# Editing a minibinder against a DivIVA domain protein

Let's begin with an aspartate. It sat on a helix of our target, a DivIVA domain protein from Sanguibacter, and placed a negative charge close to a stretch of exposed loop backbone. Facing it was a helical minibinder of 69 residues.

Here is the target: MAMTTSHEVLESRFRSTRLRPGYSVAEVDDYLDRCRATLAHYEGGGRAGTWSSPTTLSKDSRDAALLTAAEVRSVRLPTTRWREGYVMEEVDDLLDGVVNELVRWETVAR

And here is the starting binder: SYEDLSLGEKVRLWGIFVRRYGPEYDRLKERYRRERGEPPSEETLFRFAYALLEGGPEALRRLYREVFQ

Here is the predicted structure of the unmutated complex.
């Protein structure tokens, strides 16, 4: 029943690890900002496939398109072994919530 | 400068503040609750994130003192 909002993505935190592979910190941070911006777009009344506000992204990105549930479901984030990375299970759990929420938005915000 | 940032850029910095500088973020929120009786505004959080990530530890310390001391 938990809903994943743009604010929850913004304030998400994960434990770090060096003892086993983790997700690259920089890559997770960047991807979650895209997730946050996509969720914020829908929360602000935007339609699927179209950005409603030019200030919701950093400028001039070729991938200005909204993330889809399918893209998030299949994302392959880089891992690291000899420096700190985020615990993968915790990131995956958040991304599962993002996927579920995007499915809902894509159904109702055409 | 801070005035040149878009809202999206400020929110991105805020997310990094929370995720990479969690203890500092927690300390700010706790002190705000204790001294002001409410959480910090979004603008306050944007300014702290900007100070830390663009101006480094010294800029953060300066802003922290200005706000609380």
């Amino acid at each position: 029943m938990a809903m994943t909002t743009s604010h929850e993505v913004l304030e998400s935190r994960f434990r770090s690890t060096r003892l086993r592979p983790g997700y690259s910190v920089a890559e997770v941070d960047d991807y979650l900002d895209r997730c946050r911006a996509t969720l914020a777009h829908y929360e602000g009344g935007g339609r699927a496939g179209t950005w409603s506000s030019p200030t919701t992204l950093s400028k001039d990105s070729r991938d200005a398109a909204l993330l889809t549930a399918a893209e998030v479901r299949s994302v392959r984030l880089p891992t690291t072994r000899w420096r700190e990375g985020y615990v993968m299970e915790e990131v995956d759990d958040l991304l599962d919530g993002v996927v579920n929420e995007l499915v809902r938005w894509e159904t109702v915000a055409r | 400068s801070y005035e040149d940032l878009s809202l999206g850029e400020k929110v991105r910095l805020w997310g990094i503040f929370v995720r990479r500088y969690g203890p500092e973020y927690d300390r700010l929120k706790e002190r705000y609750r204790r001294e002001r009786g409410e959480p910090p505004s979004e603008e306050t959080l944007f300014r702290f994130a900007y100070a830390l990530l663009e101006g480094g530890p010294e800029a953060l310390r300066r802003l922290y003192r200005e706000v609380f001391q």

That aspartate was the target's Asp29. The binder's first helix lay across it and reached the target's segment from His7 to Phe14, while the second helix met the target's Glu11 and Arg13. Each step edited the baseline, meaning the best design so far, and was compared with it. All structures and outcomes here were computed rather than measured, so they may be mistaken.

## Step 1: Ser6Thr + Asp26Gln

The binder's Ser6, in a loop, had no steady target contact, while its Asp26, on the second helix, formed a salt bridge with the target's Arg13. With both replaced, computed binding went down. The variant could not be placed reliably on the target. Losing the charge pair was a plausible cause, but the edits were not separated.

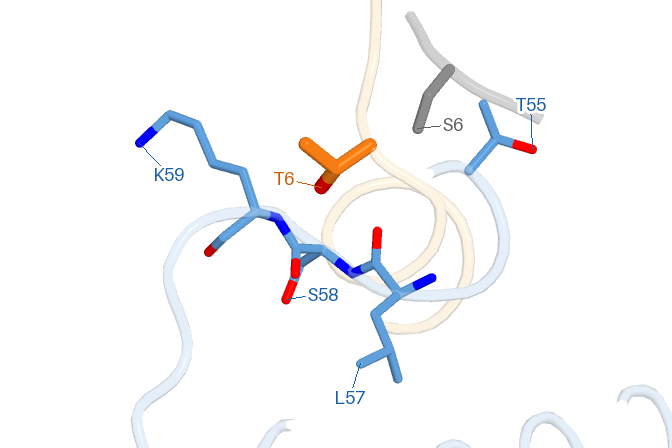
Ser6Thr laid onto the earlier design's pose, with the old side chain gray, the new one orange, and target residues Thr55, Leu57, Ser58 and Lys59 blue. The close-ups each come from a single predicted structure, whose polar contacts are dashed; the text counts only contacts that most of the models share.

## Step 2: Arg12His

On the binder's first helix, Arg12 paired with the target's Asp30 and rested against its Asp33. Histidine was disfavored by the calculation. No dependable model of the complex emerged, but a shorter, mostly neutral side chain was probably a poorer partner for this acidic patch.

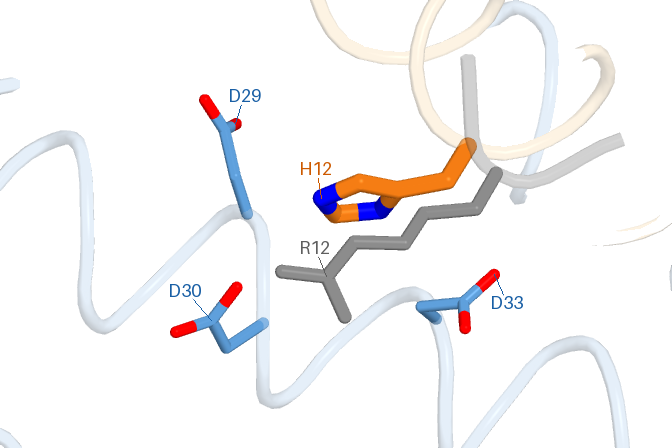
Arg12His beside the target's Asp29, Asp30 and Asp33.

## Step 3: Tyr50Leu

Tyr50 sat on the binder's third helix and made no lasting contact with the target. The leucine variant scored below the baseline, and its placement was uncertain. The contacts did not explain this; an effect on the binder's own fold was one possibility.

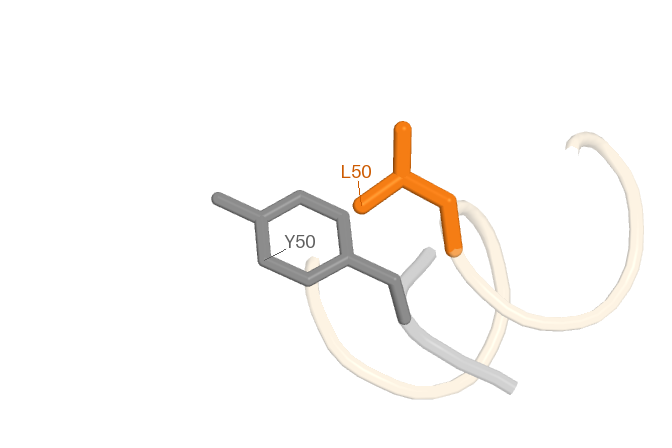
Tyr50Leu laid onto the earlier design's pose, with no target residue near enough to draw.

## Step 4: Arg20Lys

Back on the first helix, the binder's Arg20 leaned on the target's Val25 and formed a salt bridge with its Asp29. Predicted binding was weaker with lysine, and no convincing arrangement was found. Since the charge was preserved, arginine's reach or its flat, hydrogen-bonding guanidinium group may have mattered.

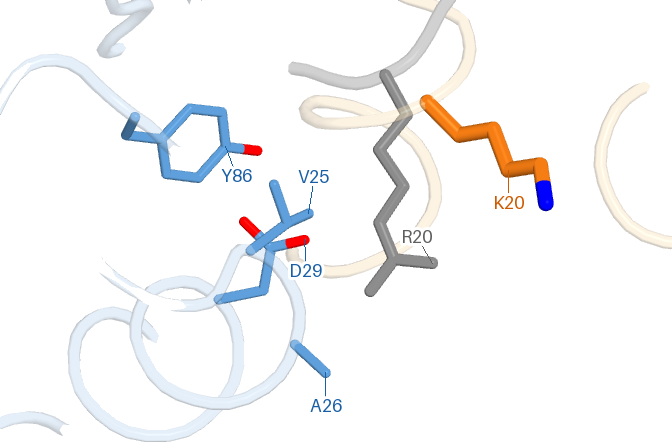
Arg20Lys overlaid on the earlier pose, near the target's Val25, Ala26, Asp29 and Tyr86.

## Step 5: Trp14Leu

The binder's Trp14, also on the first helix, lay against the target's His7 and Leu10. With leucine there, computed binding went up sharply, and this became the baseline.

Yet Leu14 only grazed the target's Leu10, and the binder's Val11 lost its packing on that residue. So added contact was not the explanation. Perhaps the bulky indole had kept the helix from seating comfortably.

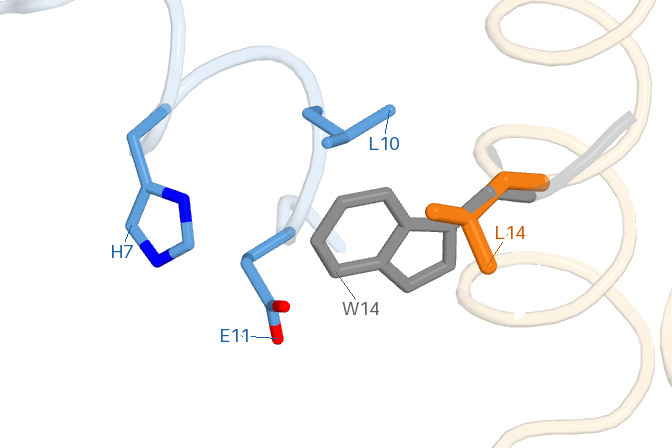
Trp14Leu with the target's His7, Leu10 and Glu11.

## Step 6: Gly8Asp + Val18Asn

Both edits fell on the binder's first helix, where Gly8 had no steady partner and Val18 rested on the target's Glu11 and Arg13. The pair was favored by the calculation, and both were carried forward.

Asp8 formed a salt bridge with the target's Arg36. Asn18 kept valine's packing and added hydrogen bonds to the target's Arg13 and to the backbone of its Leu10, Glu11 and Ser12. An amide both donates and accepts hydrogen bonds, which likely suited that exposed backbone. Elsewhere, the binder's Val11 regained the target's Leu10, and the binder's Tyr25 stopped packing against the target's Glu11. Neither edit could be credited alone.

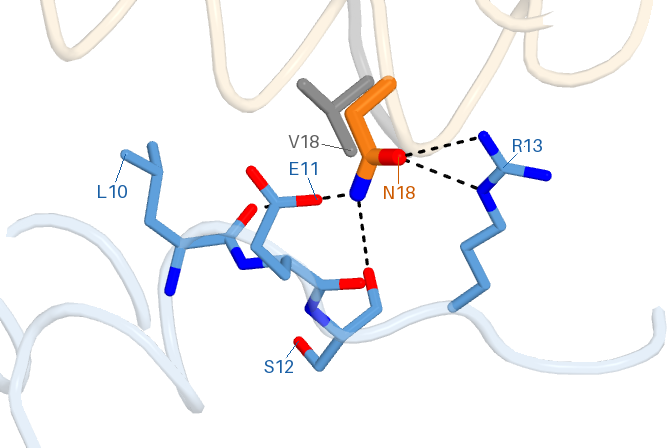
Val18Asn alongside the target's Leu10, Glu11, Ser12 and Arg13.

## Step 7: Arg19Trp

From the first helix, the binder's Arg19 hydrogen-bonded to the target's Ser12 and to the backbone of its Val9 and Ser12. It also packed against the target's Phe14, Leu32 and Tyr86 and paired with Asp29. Tryptophan was expected to reduce affinity greatly. The complex could not be modelled with confidence; presumably a rigid, neutral ring could not reproduce that polar network.

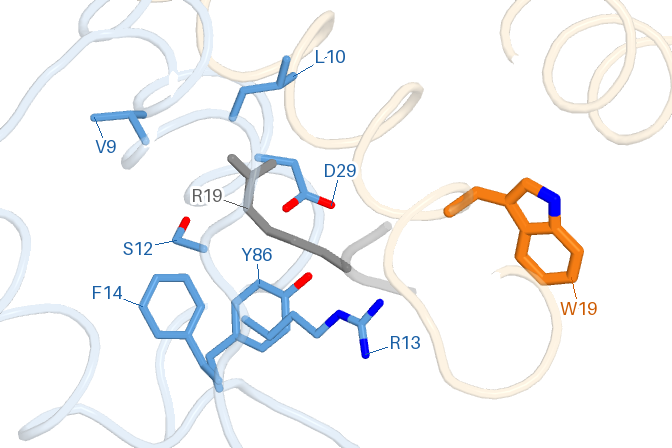
Arg19Trp laid onto the earlier pose, among target residues including Val9, Ser12, Phe14, Asp29 and Tyr86.

## Step 8: Tyr25Leu

In this baseline, Tyr25 on the binder's second helix only brushed the target's Glu11 and Arg13. Leucine left computed binding about the same, and the edit was not kept. Leu25 just reached the target's Arg13, suggesting that one marginal contact had replaced another.

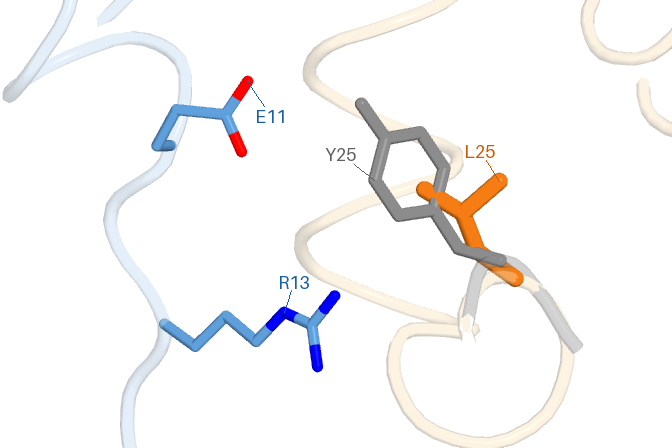
Tyr25Leu near the target's Glu11 and Arg13.

## Step 9: Val11Tyr

The binder's Val11, on the first helix, sat against the target's Leu10 and Arg36. Predicted binding was stronger with tyrosine, which joined the baseline.

Tyr11 touched the same partners, and its broad ring may have covered the leucine and the arginine's long side chain more fully. Packing also returned between the binder's Leu14 and the target's Leu10, and between the binder's Tyr25 and the target's Glu11.

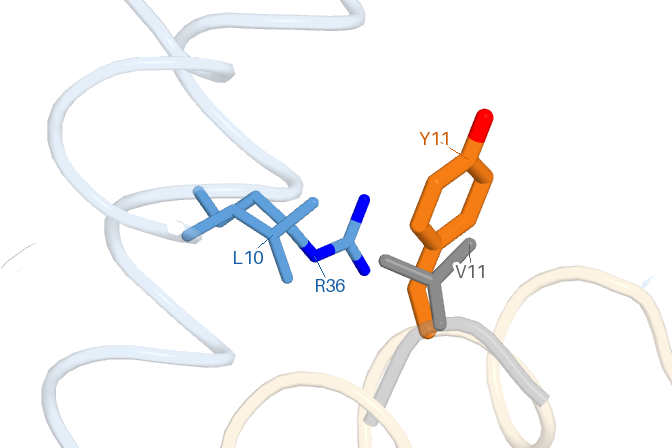
Val11Tyr with the target's Leu10 and Arg36.

## Step 10: Asn18Glu

Recall that the binder's Asn18 hydrogen-bonded along the target from Leu10 to Arg13. Glutamate scored far below the baseline and gave no trustworthy placement. An acid near the target's Arg13 might look attractive, but glutamate is longer and cannot donate side-chain hydrogen bonds. It probably faced backbone carbonyls that it could not satisfy.

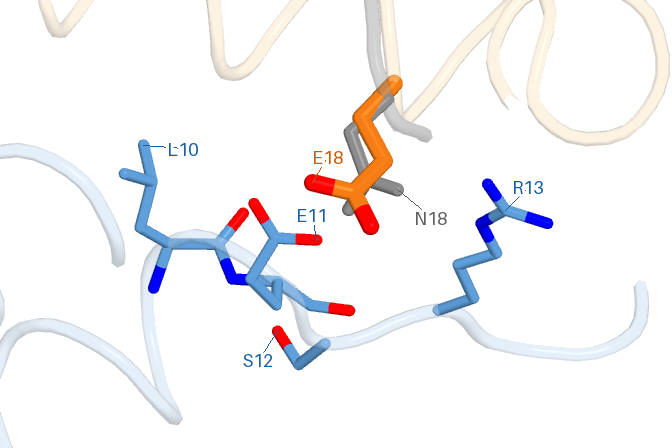
Asn18Glu overlaid on the earlier pose, beside the target's Leu10, Glu11, Ser12 and Arg13.

## Step 11: Ile16Arg + Arg19Lys

On the binder's first helix, Ile16 skimmed the target's Asp29, while Arg19 linked that aspartate to the backbone around the target's Ser12. Computed binding went down steeply when both were changed.

Arg16 gained a salt bridge to the target's Asp30. Lys19 still hydrogen-bonded to the target's Ser12 and nearby backbone, but lacked the bridge to Asp29 and the packing on Phe14, Leu32 and Tyr86. Those losses likely outweighed the gain, although neither edit was tried alone.

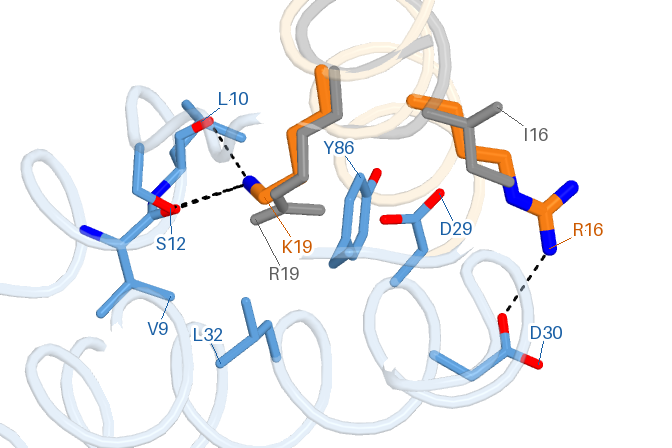
Ile16Arg + Arg19Lys amid target residues including Ser12, Asp29, Asp30, Leu32 and Tyr86.

## Step 12: Tyr11Gln + Asp26Leu

The binder's Tyr11 covered the target's Leu10 and Arg36, and the binder's Asp26 paired with the target's Arg13. The calculation strongly disfavored this combination.

Gln11 touched and hydrogen-bonded to Arg36 but let go of Leu10, and Leu26 met Arg13 without a complementary charge. The binder's Asn18 also lost its backbone hydrogen bond to Arg13, and its Tyr25 lost packing on the target's Glu11. Either edit, or both, could have been responsible.

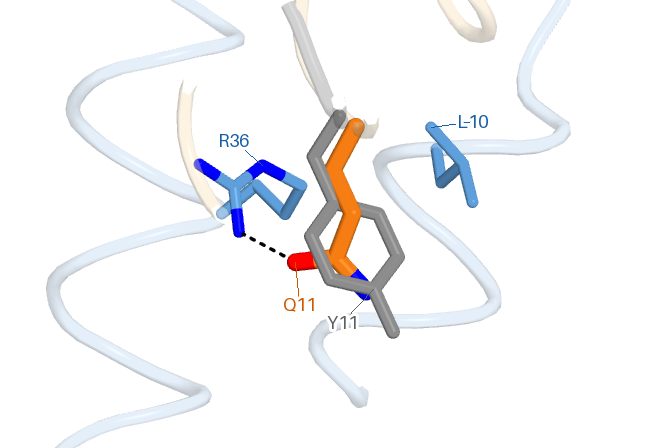
Tyr11Gln next to the target's Leu10 and Arg36.

## Step 13: Arg20His

The binder's Arg20 still contacted the target's Val25 and bridged to its Asp29. With histidine, predicted binding was much weaker.

His20 offered only a hydrogen bond to Asp29, and the neighboring Arg19 came away from the target's Phe14 and Tyr86. The binder's Arg12 traded packing for a salt bridge at the target's Asp33, apparently too little to compensate. The edit seemed to disturb more than its own position.

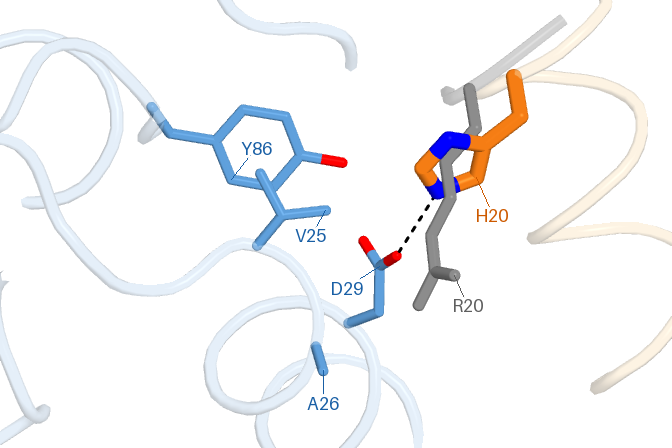
Arg20His with the target's Val25, Ala26, Asp29 and Tyr86.

## Step 14: Leu14Val

The binder's Leu14 lay against the target's Leu10. Valine scored about level with it, so the baseline kept leucine. Val14 made the same contact, suggesting that a modest aliphatic side chain was enough here.

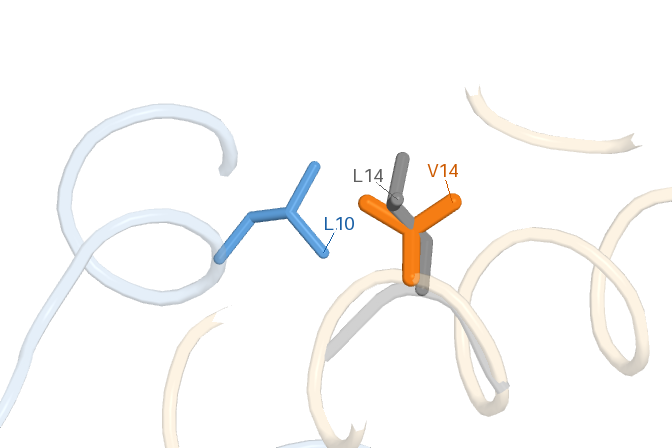
Leu14Val beside the target's Leu10.

## Step 15: Arg20Ala

This edit put a methyl group where the binder's Arg20 had reached the target's Val25 and Asp29. It was expected to reduce affinity by a wide margin. Ala20 made no steady contact, and the binder's Arg19 again lost the target's Phe14 and Tyr86. Arg20 therefore appeared both to engage Asp29 and to help hold its neighbor in place.

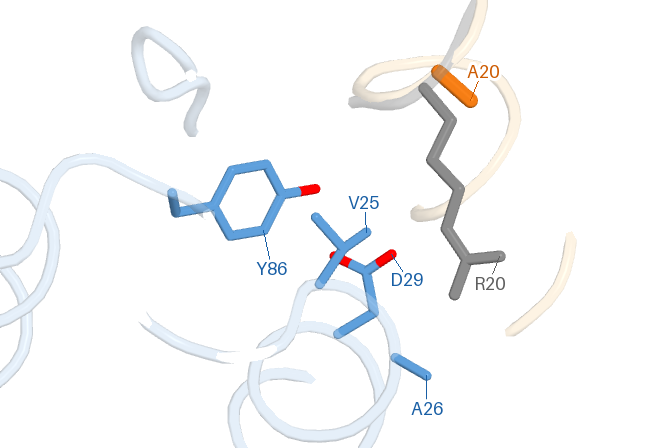
Arg20Ala facing the target's Val25, Ala26, Asp29 and Tyr86.

## Step 16: Asp26Trp

Here the binder's Asp26, the salt-bridge partner of the target's Arg13, was changed by itself. Computed binding went far down. Trp26 found no stable contact, and the binder's Tyr25 no longer packed against the target's Glu11. The missing charge pair was the simplest reading, though tryptophan's bulk may have contributed.

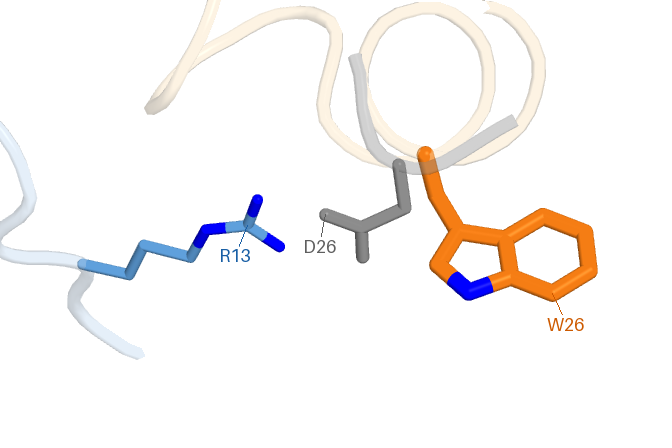
Asp26Trp and the target's Arg13.

## Step 17: Ile16Asn + Asp26Gln

The binder's Ile16 lightly touched the target's Asp29, and the binder's Asp26 held the target's Arg13. The variant with amides at both positions scored far below the baseline.

Asn16 remained marginal, and Gln26 scarcely reached Arg13. The binder's Asn18 lost its backbone hydrogen bond to Arg13, and its Arg20 slipped off the target's Val25. A cost from Asn16 could not be excluded, but every variant lacking Asp26 had been disfavored, which pointed toward the charge.

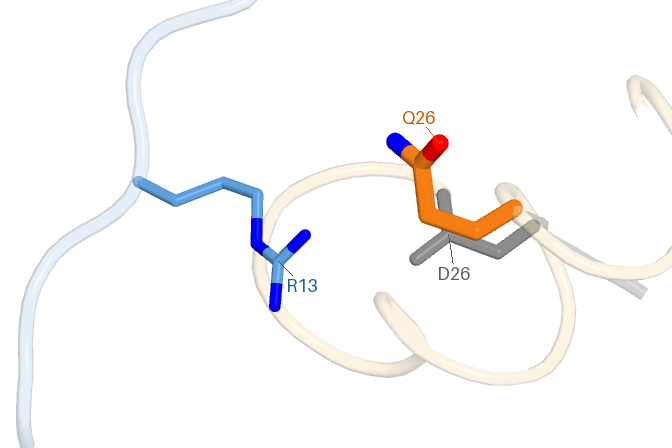
Asp26Gln near the target's Arg13.

## Step 18: Arg19Tyr

The binder's Arg19 lay among the target's Phe14, Leu32 and Tyr86, with polar bonds to its Val9, Ser12 and Asp29. Tyrosine was heavily disfavored by the calculation, and no reliable complex resulted. As with tryptophan, aromatic neighbors were apparently no reason to give up arginine's charge and hydrogen bonds.

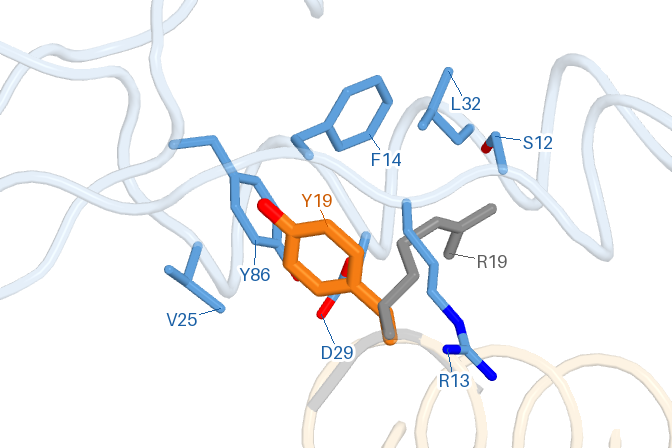
Arg19Tyr laid onto the earlier pose, among target residues including Ser12, Phe14, Asp29, Leu32 and Tyr86.

## The resulting design: Gly8Asp + Val11Tyr + Trp14Leu + Val18Asn

The best design overall was the baseline set in step 9. Its predicted binding was far stronger than that of the start, and its interface was modelled with confidence.

Here is its sequence: SYEDLSLDEKYRLLGIFNRRYGPEYDRLKERYRRERGEPPSEETLFRFAYALLEGGPEALRRLYREVFQ

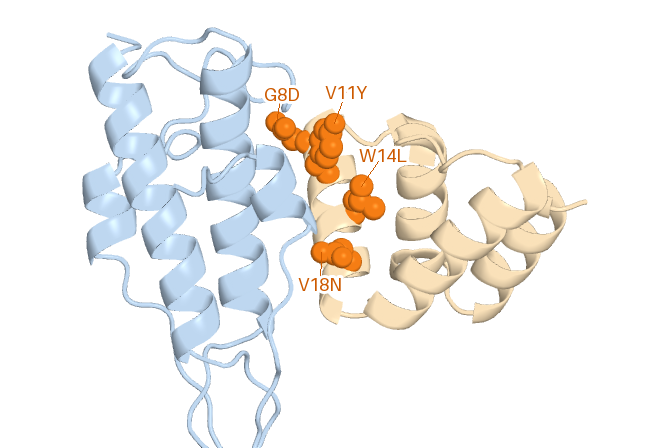
The whole final complex, with the target pale blue, the binder pale orange, and the side chains that differ from the start as orange spheres.

So what did this target want from a binder? The predictions favored arginines on the first helix, facing the target's acidic helix. The binder's Arg19 tied the target's Asp29 to the backbone around Ser12, its Arg20 shared Asp29, and its Arg12 paired with the target's Asp30. Beside them, the predictions favored a small neutral amide at binder position 18, able to hydrogen-bond along the target's backbone.

The target's own arginines were best met with acids: binder Asp26 for Arg13, and possibly binder Asp8 for Arg36, though Asp8 and Asn18 were only ever introduced together. Around the target's Leu10, the calculation preferred tyrosine at binder position 11 and leucine or valine at 14. Binder position 25 accepted either tyrosine or leucine.

As for what to avoid, the predictions argued against tryptophan at binder position 14, glutamate at 18, aromatic rings at 19, and losing the acid at 26. They also disfavored every tested replacement of the interface arginines, even by lysine, and leucine in place of the binder's Tyr50, although it lay away from the target.